# Fitting a minibinder to an alanine-rich helix

Look first at a glycine, a residue with no side chain, set among the alanines of a helix in Streptomyces hydroxylacyl-CoA dehydrogenase. That helix and the neighboring loops form our target site.

Here is the target: MAPPNAPRGHPVTSDSIAPVATPFETPFDTPDTAVDIALYHDIQQFYVRQMHAGDGGDFTAWAASFTEDAVFVSNGLPAPVAGRAAIDAATRAGAAARAERGATHRHVVTMLDVRPKGEHRAEARSYVLVVEAIRGGATTVHVSTVCEDRLVLREGRWLVEERRVTRDDRPKRTSA

And here is our starting binder, 63 residues long: SDTRERLIDALARLYRAIERGDEDRARAVVDEIESILASSDDDDDARAIMITALSIWRYGRSQ

Modelled complex:
């Protein structure tokens, strides 16, 4: 789930684009193409439930899908959002602001790529489109993102430990 | 808790002020957030919310 919109900045300079960290460290020539089908479906169902909770206003369930010390990083924010409590507060605040202007958001998670990182860990990379419907008005793709998650399995439940969201409508993050 | 609810409401108002480009209102909301924390017991969750709010406000000002 993307954080609420930050104010728009204005671009000022020509094309000094920081190198984009690519989401794929395993190049096209990797010989093993086997997919862990059970893991993939578990993680896809996790995202279904997570996005339904956040979009549907069950913020307690949304927040519980993150570890207590989770970190949310985005090029739409100047600094990481650190901890479940802050992630929960930002989500609730964003929902309240949208409700005031009659906006509904739906997060559409697609193009999911799941990489196992041990028995209780996975990394996931997806495209997340945020559809915005304005009461009595337009429905649009409000923002297009790449979402990269570090996931942990604890007590039979998948949780987000770190979420990195890259909004396509904003400058890419500069590493230094 | 009552402090947490007040902070979430203030953060929502900060988002709206930043969206509208209303710098005076955004600053007033940041002052309100600081006052809420000054008048309540320290806790880690409230501090994390304030740090988040200040980071969002600084981003909006630095355009």
């Amino acid at each position: 789930m993307a954080p609420p919109n930050a104010p728009r900045g204005h671009p000022v300079t020509s094309d000094s684009i920081a190198p984009v960290a690519t989401p794929f460290e395993t190049p096209f020539d990797t010989p093993d193409t086997a997919v862990d089908i059970a893991l993939y479906h578990d993680i896809q169902q996790f995202y279904v439930r997570q996005m339904h909770a956040g979009d549907g206003g069950d913020f307690t369930a949304w927040a519980a899908s993150f570890t207590e010390d989770a970190v949310f990083v985005s090029n739409g924010l100047p600094a990481p959002v650190a901890g479940r409590a802050a992630i929960d507060a930002a989500t609730r605040a964003g929902a309240a602001a949208r409700a005031e202007r009659g906006a509904t958001h739906r997060h559409v998670v697609t193009m999911l790529d799941v990489r196992p990182k041990g028995e209780h860990r996975a990394e996931a990379r997806s495209y997340v489109l945020v559809v915005e419907a304005i009461r009595g008005g337009a429905t649009t793709v409000h923002v297009s993102t790449v979402c990269e998650d570090r996931l942990v399995l604890r007590e039979g439940r998948w949780l987000v430990e770190e979420r990195r969201v890259t909004r396509d409508d904003r400058p890419k993050r500069t590493s230094a | 808790s009552d402090t947490r609810e007040r902070l979430i409401d203030a953060l929502a108002r900060l988002y709206r002020a930043i969206e509208r480009g209303d710098e005076d209102r955004a600053r007033a909301v940041v002052d309100e957030i600081e006052s809420i924390l000054a008048s309540s017991d320290d806790d880690d969750d409230a501090r994390a919310i304030m740090i988040t709010a200040l980071s969002i406000w600084r981003y909006g000002r630095s355009q």

Binder helix 1 lies along the target helix, while helix 3 reaches toward the adjoining loop. Every structure here is modelled, and every outcome is computed rather than measured. Mutations are always in the binder, and each mutant comes from the best design so far, the parent sequence.

## R4M, T52R and I56E

Binder R4, on helix 1, forms a salt bridge with target D88. On helix 3, T52 rests on target V81 and I56 grazes target L77. If you make R4M, T52R and I56E, predicted binding goes down. No reliable pose emerges. The new charges may suit their nonpolar neighbors poorly, but no mutation can be singled out.

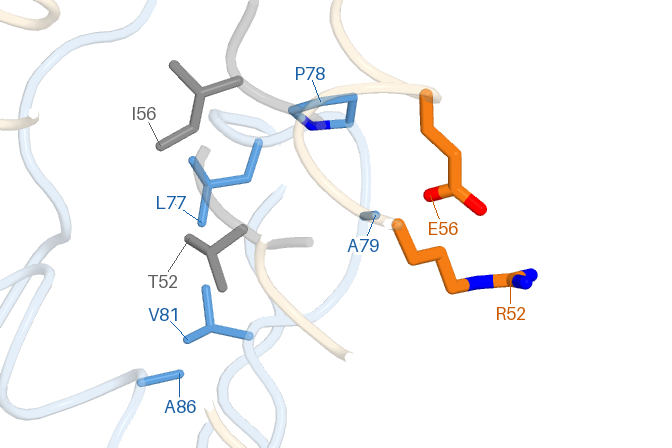
T52R and I56E are overlaid on the parent's pose near target L77 and V81, with old side chains gray, new ones orange and target residues blue. Dashes in these pictures mark polar contacts in a single prediction; the text follows the consensus of the predictions, so the two can differ.

## E5D, Y15F and S55N

Binder E5 has no steady contact, Y15 covers target A93, G94 and A97, and S55 brushes target P78 and A79. Predicted affinity after E5D, Y15F and S55N stands about level with that of the parent sequence, which we keep. F15 trades target A97 for P4 and A90, and N55 settles against target A79.

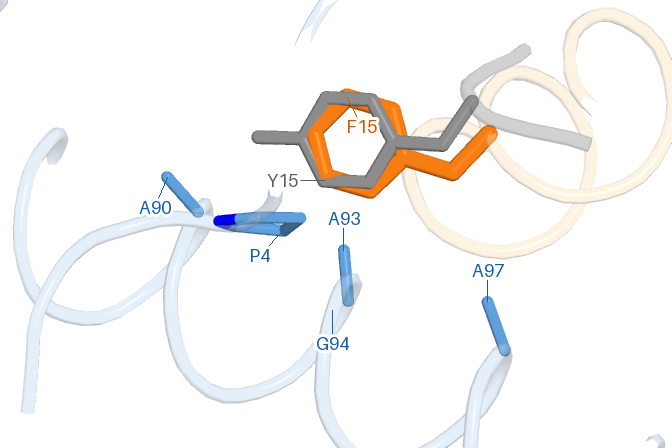
Y15F is shown with target P4, A90, A93, G94 and A97.

## I8F, D45K and Y59F

Binder I8 lies against target A89 and R92, D45 against target A85, and Y59 against target P78. For this mutant, modelled binding strength shrinks. Its placement is uncertain; crowding by the larger ring at position 8 is one possibility.

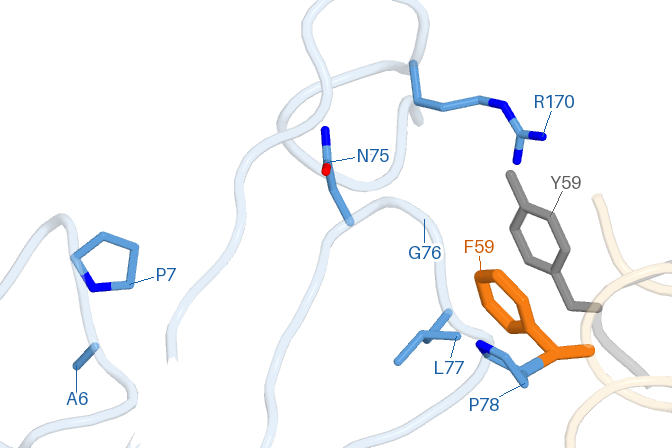
Y59F is shown near target G76, P78 and R170.

## R4H

Besides pairing with target D88, binder R4 sits near the like charge of target R92. If you make R4H, predicted binding stays roughly put, and we keep the parent. The pose shifts, H4 makes no steady contact, and binder S55 meets target P78. Perhaps repulsion was offsetting the salt bridge.

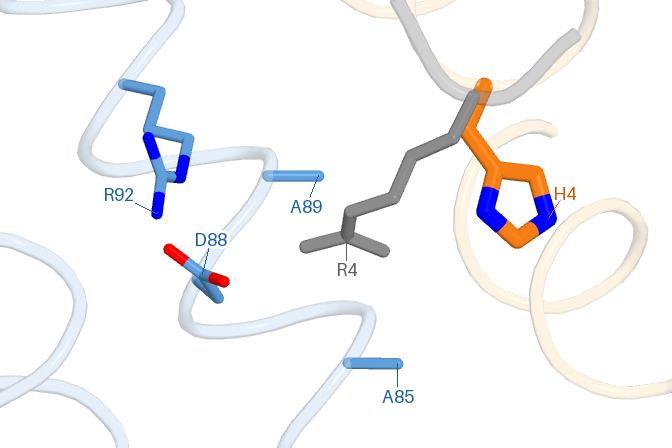
R4H is shown with target A85, D88, A89 and R92.

## I18F, D45V and Y59L

Binder I18 has no regular partner, while D45 and Y59 touch target A85 and P78 respectively. Computed affinity after these mutations falls below the parent's. Without a dependable pose, the contacts cannot tell us why.

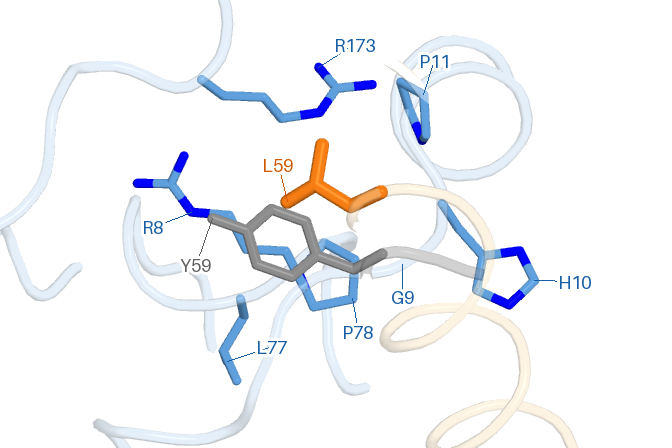
Y59L is shown near target L77 and P78.

## R4E

Now we reverse the charge that binder R4 presents to target D88. For R4E, predicted binding weakens. No clear pose forms. Since histidine is tolerated, repulsion from D88 seems likelier than mere loss of the salt bridge.

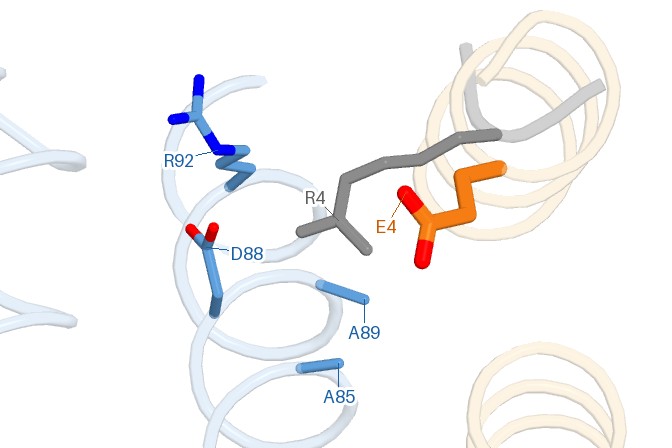
R4E is shown near target D88 and R92.

## A12S, T52F and G60P

Binder A12 touches target A93, T52 touches target V81, and G60 has no steady partner. If you make A12S, T52F and G60P, modelled binding hardly moves, so the parent remains. In a shifted pose, S12 adds a hydrogen bond to the backbone of target A97, and F52 spreads over target L77, V81 and A90. Extra contacts need not bring a gain.

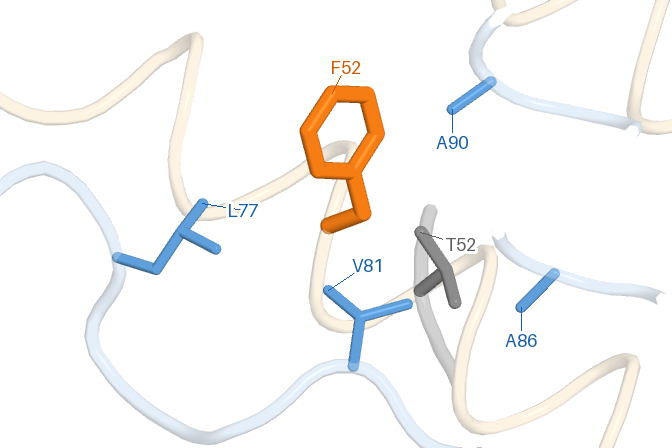
T52F is shown with target L77, V81, A86 and A90.

## L11M

Binder L11, on helix 1, leans on target A93. Predicted affinity after L11M stands far above the parent's, and this becomes our parent sequence. M11 reaches target A90 as well as A93, and binder I49 picks up target A86. The flexible, unbranched methionine probably fits these small alanines better than leucine does.

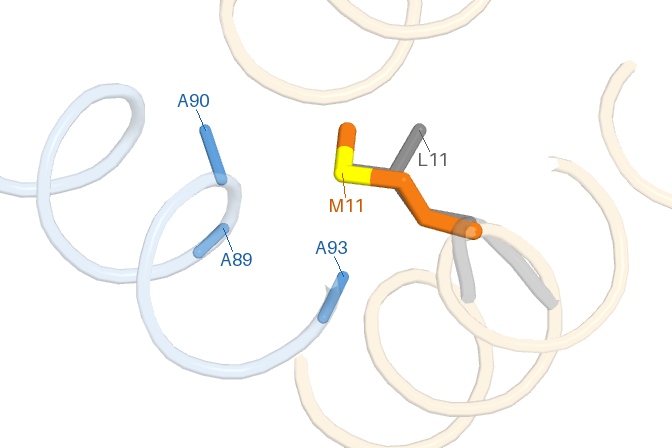
L11M is shown with target A89, A90 and A93.

## M11G

Next we remove the side chain spanning target A90 and A93. For M11G, computed binding strength shrinks sharply, and the pose becomes uncertain. Glycine offers nothing to pack with and may also loosen the binder's helix.

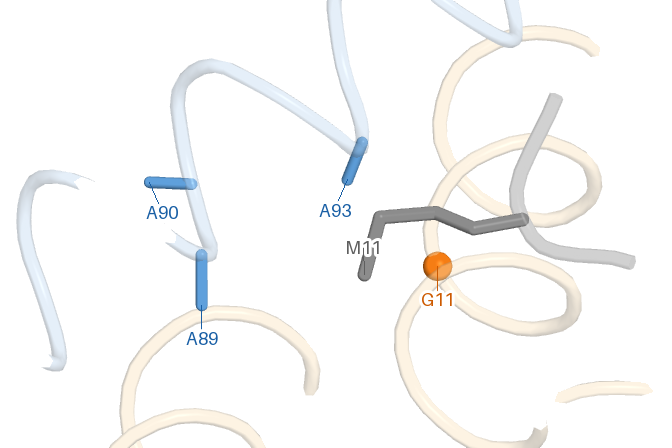
M11G is shown with target A89, A90 and A93.

## R4I, R16Y and Y59Q

In this parent, binder R4 only skims target A85, while R16 lies on target A97 and forms a salt bridge with E100. Binder Y59 covers target G76 and P78 and hydrogen-bonds to the backbone of N75. If you make all three mutations, predicted binding drops steeply. No trustworthy pose remains, and we cannot divide the blame.

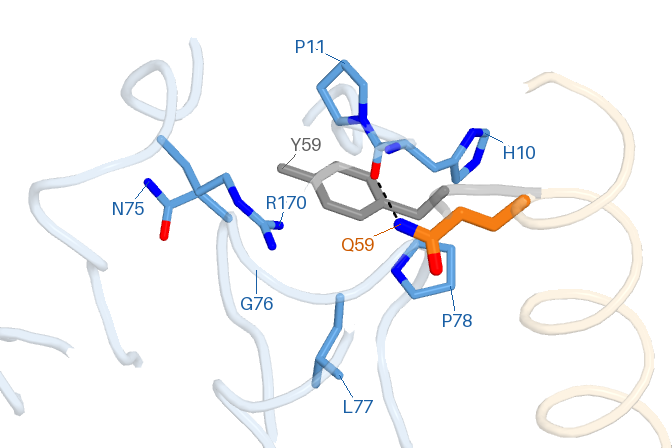
Y59Q is shown near target N75, G76 and P78.

## A12T

Binder A12 sits on target A93. Expected affinity after A12T stands above the parent's, so we carry it forward. T12 contacts target A96 and A97, while binder M11 lets go of target A93. The somewhat larger threonine may fill space above the alanines.

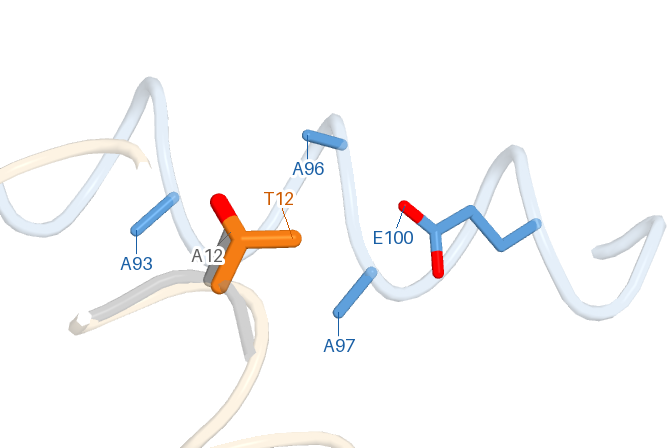
A12T is shown with target A93, A96, A97 and E100.

## E19M

Further along helix 1, binder E19 forms a salt bridge with target R101. For E19M, predicted binding weakens greatly, with no settled pose. A neutral methionine cannot keep that charge pair, which may anchor this end of the helix.

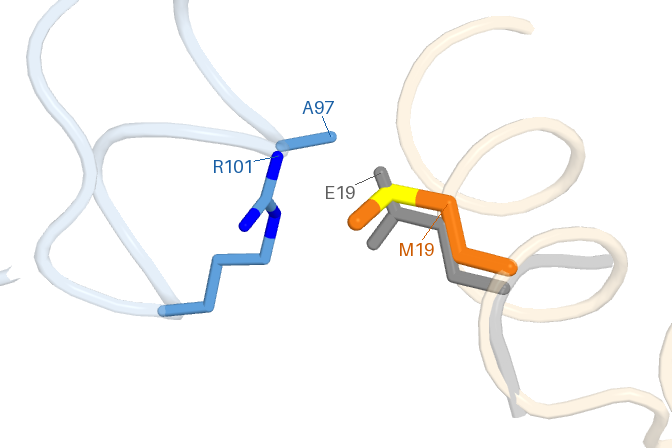
E19M is overlaid on the parent's pose near target A97 and R101.

## R4F, I8V and V30I

Binder R4 grazes target A85, I8 meets target A89, R92 and A93, and V30, on helix 2, has no steady contact. If you make R4F, I8V and V30I, modelled binding goes up greatly, and all three enter the parent sequence. F4 lies across target D88, A89 and R92, V8 keeps isoleucine's partners, and I30 stays off the interface. The ring's new packing is a plausible cause, though no mutant isolates it.

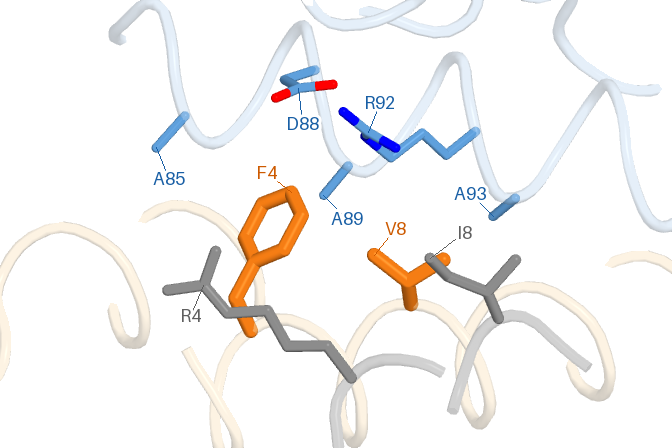
I8V and R4F are shown near target D88, A89, R92 and A93.

## I56T

Binder I56 makes only glancing contact with target L77. Computed affinity after I56T stands far below the parent's, and no reliable pose appears. So light a contact hardly explains this; isoleucine might support the binder's fold or shield the interface from water.

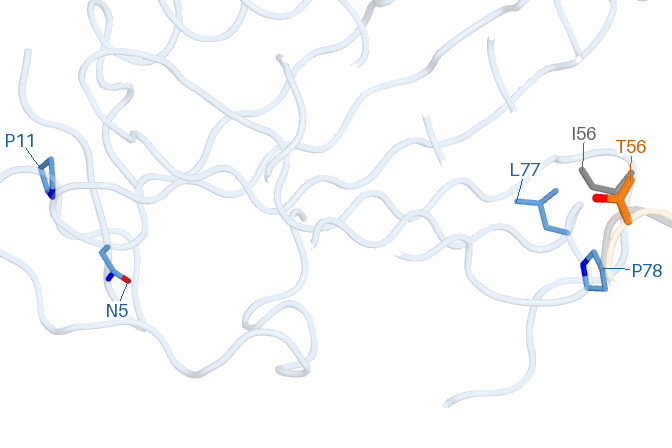
I56T is shown with target N5, P11, L77 and P78.

## Y15F

Binder Y15 now lies over target A93 and G94. For Y15F alone, predicted binding strength persists, and we keep tyrosine. F15 retains both partners and adds target A97, suggesting that the hydroxyl contributes little.

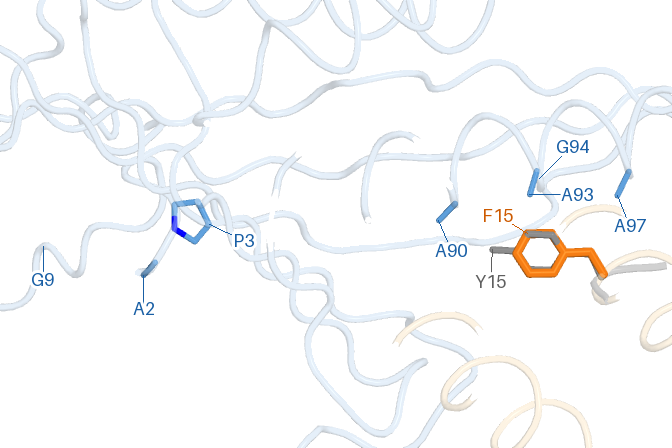
Y15F is shown near target A93, G94 and A97.

## R16Q, D45W and Y59R

Binder R16 touches target A97 and pairs with E100, and binder D45 rests on target A85. Binder Y59 meets target G76, P78 and R170, hydrogen-bonding to the last. If you make these three mutations, expected binding stays about the same, and the parent is retained. Q16 keeps target A97 but loses the salt bridge, W45 stays on target A85, and R59 meets target G76 and L77, near the like charge of R167. Contacts also shift along helix 1, so gains may be masking losses.

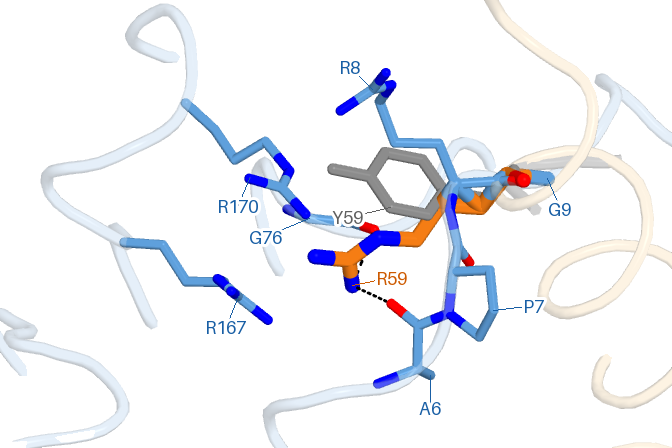
Y59R is shown near target G76, R167 and R170.

## M11G, S55N and Q63M

Binder M11 rests on target A90, S55 touches target P78 and hydrogen-bonds to the backbone of A79, and the binder's terminal Q63 brushes target R170. Predicted affinity after these mutations stands far below the parent's. The pose is unresolved. M11G, damaging alone in an earlier parent, could be enough to explain it.

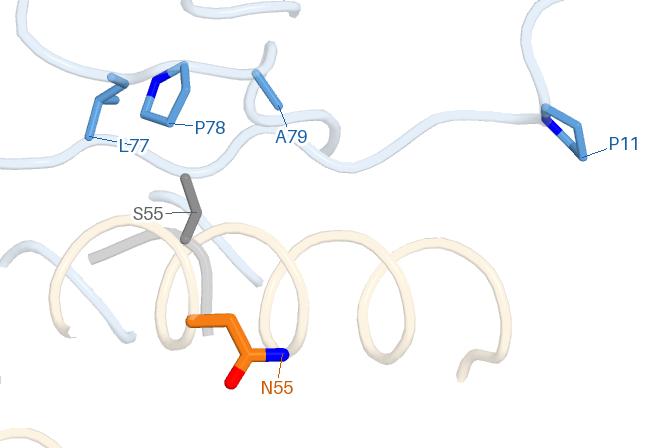
S55N is shown with target P11, L77, P78 and A79.

## What this target wants

The best design carries R4F, I8V, L11M, A12T and V30I, and is predicted to bind far better than the start, with a confidently modelled interface.

Here is its sequence: SDTFERLVDAMTRLYRAIERGDEDRARAVIDEIESILASSDDDDDARAIMITALSIWRYGRSQ

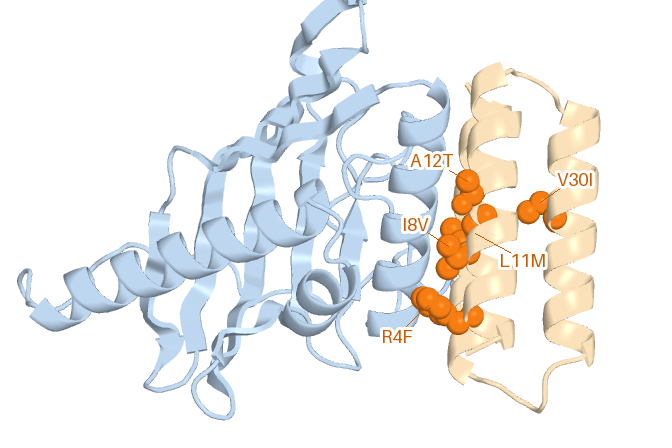
The final complex shows the target in pale blue and the binder in pale orange, with mutated side chains as orange spheres.

The predictions favor close packing of binder helix 1 over the target's alanines and glycine. The clearest evidence is for flexible methionine at binder position 11 and threonine at 12. Phenylalanine at 4 and valine at 8 are favored as part of a group with V30I, and either tyrosine or phenylalanine at 15 covers target G94.

They also favor glutamate at 19, facing target R101, while the salt bridge from binder R16 appears dispensable in at least one combination. On helix 3, they favor keeping isoleucine at 56. Binder D45, I49, T52, S55 and Y59 complete the interface, though none is tested alone.

By these predictions, avoid glycine at 11, glutamate at 4, methionine in place of the charge at 19, and polar threonine at 56.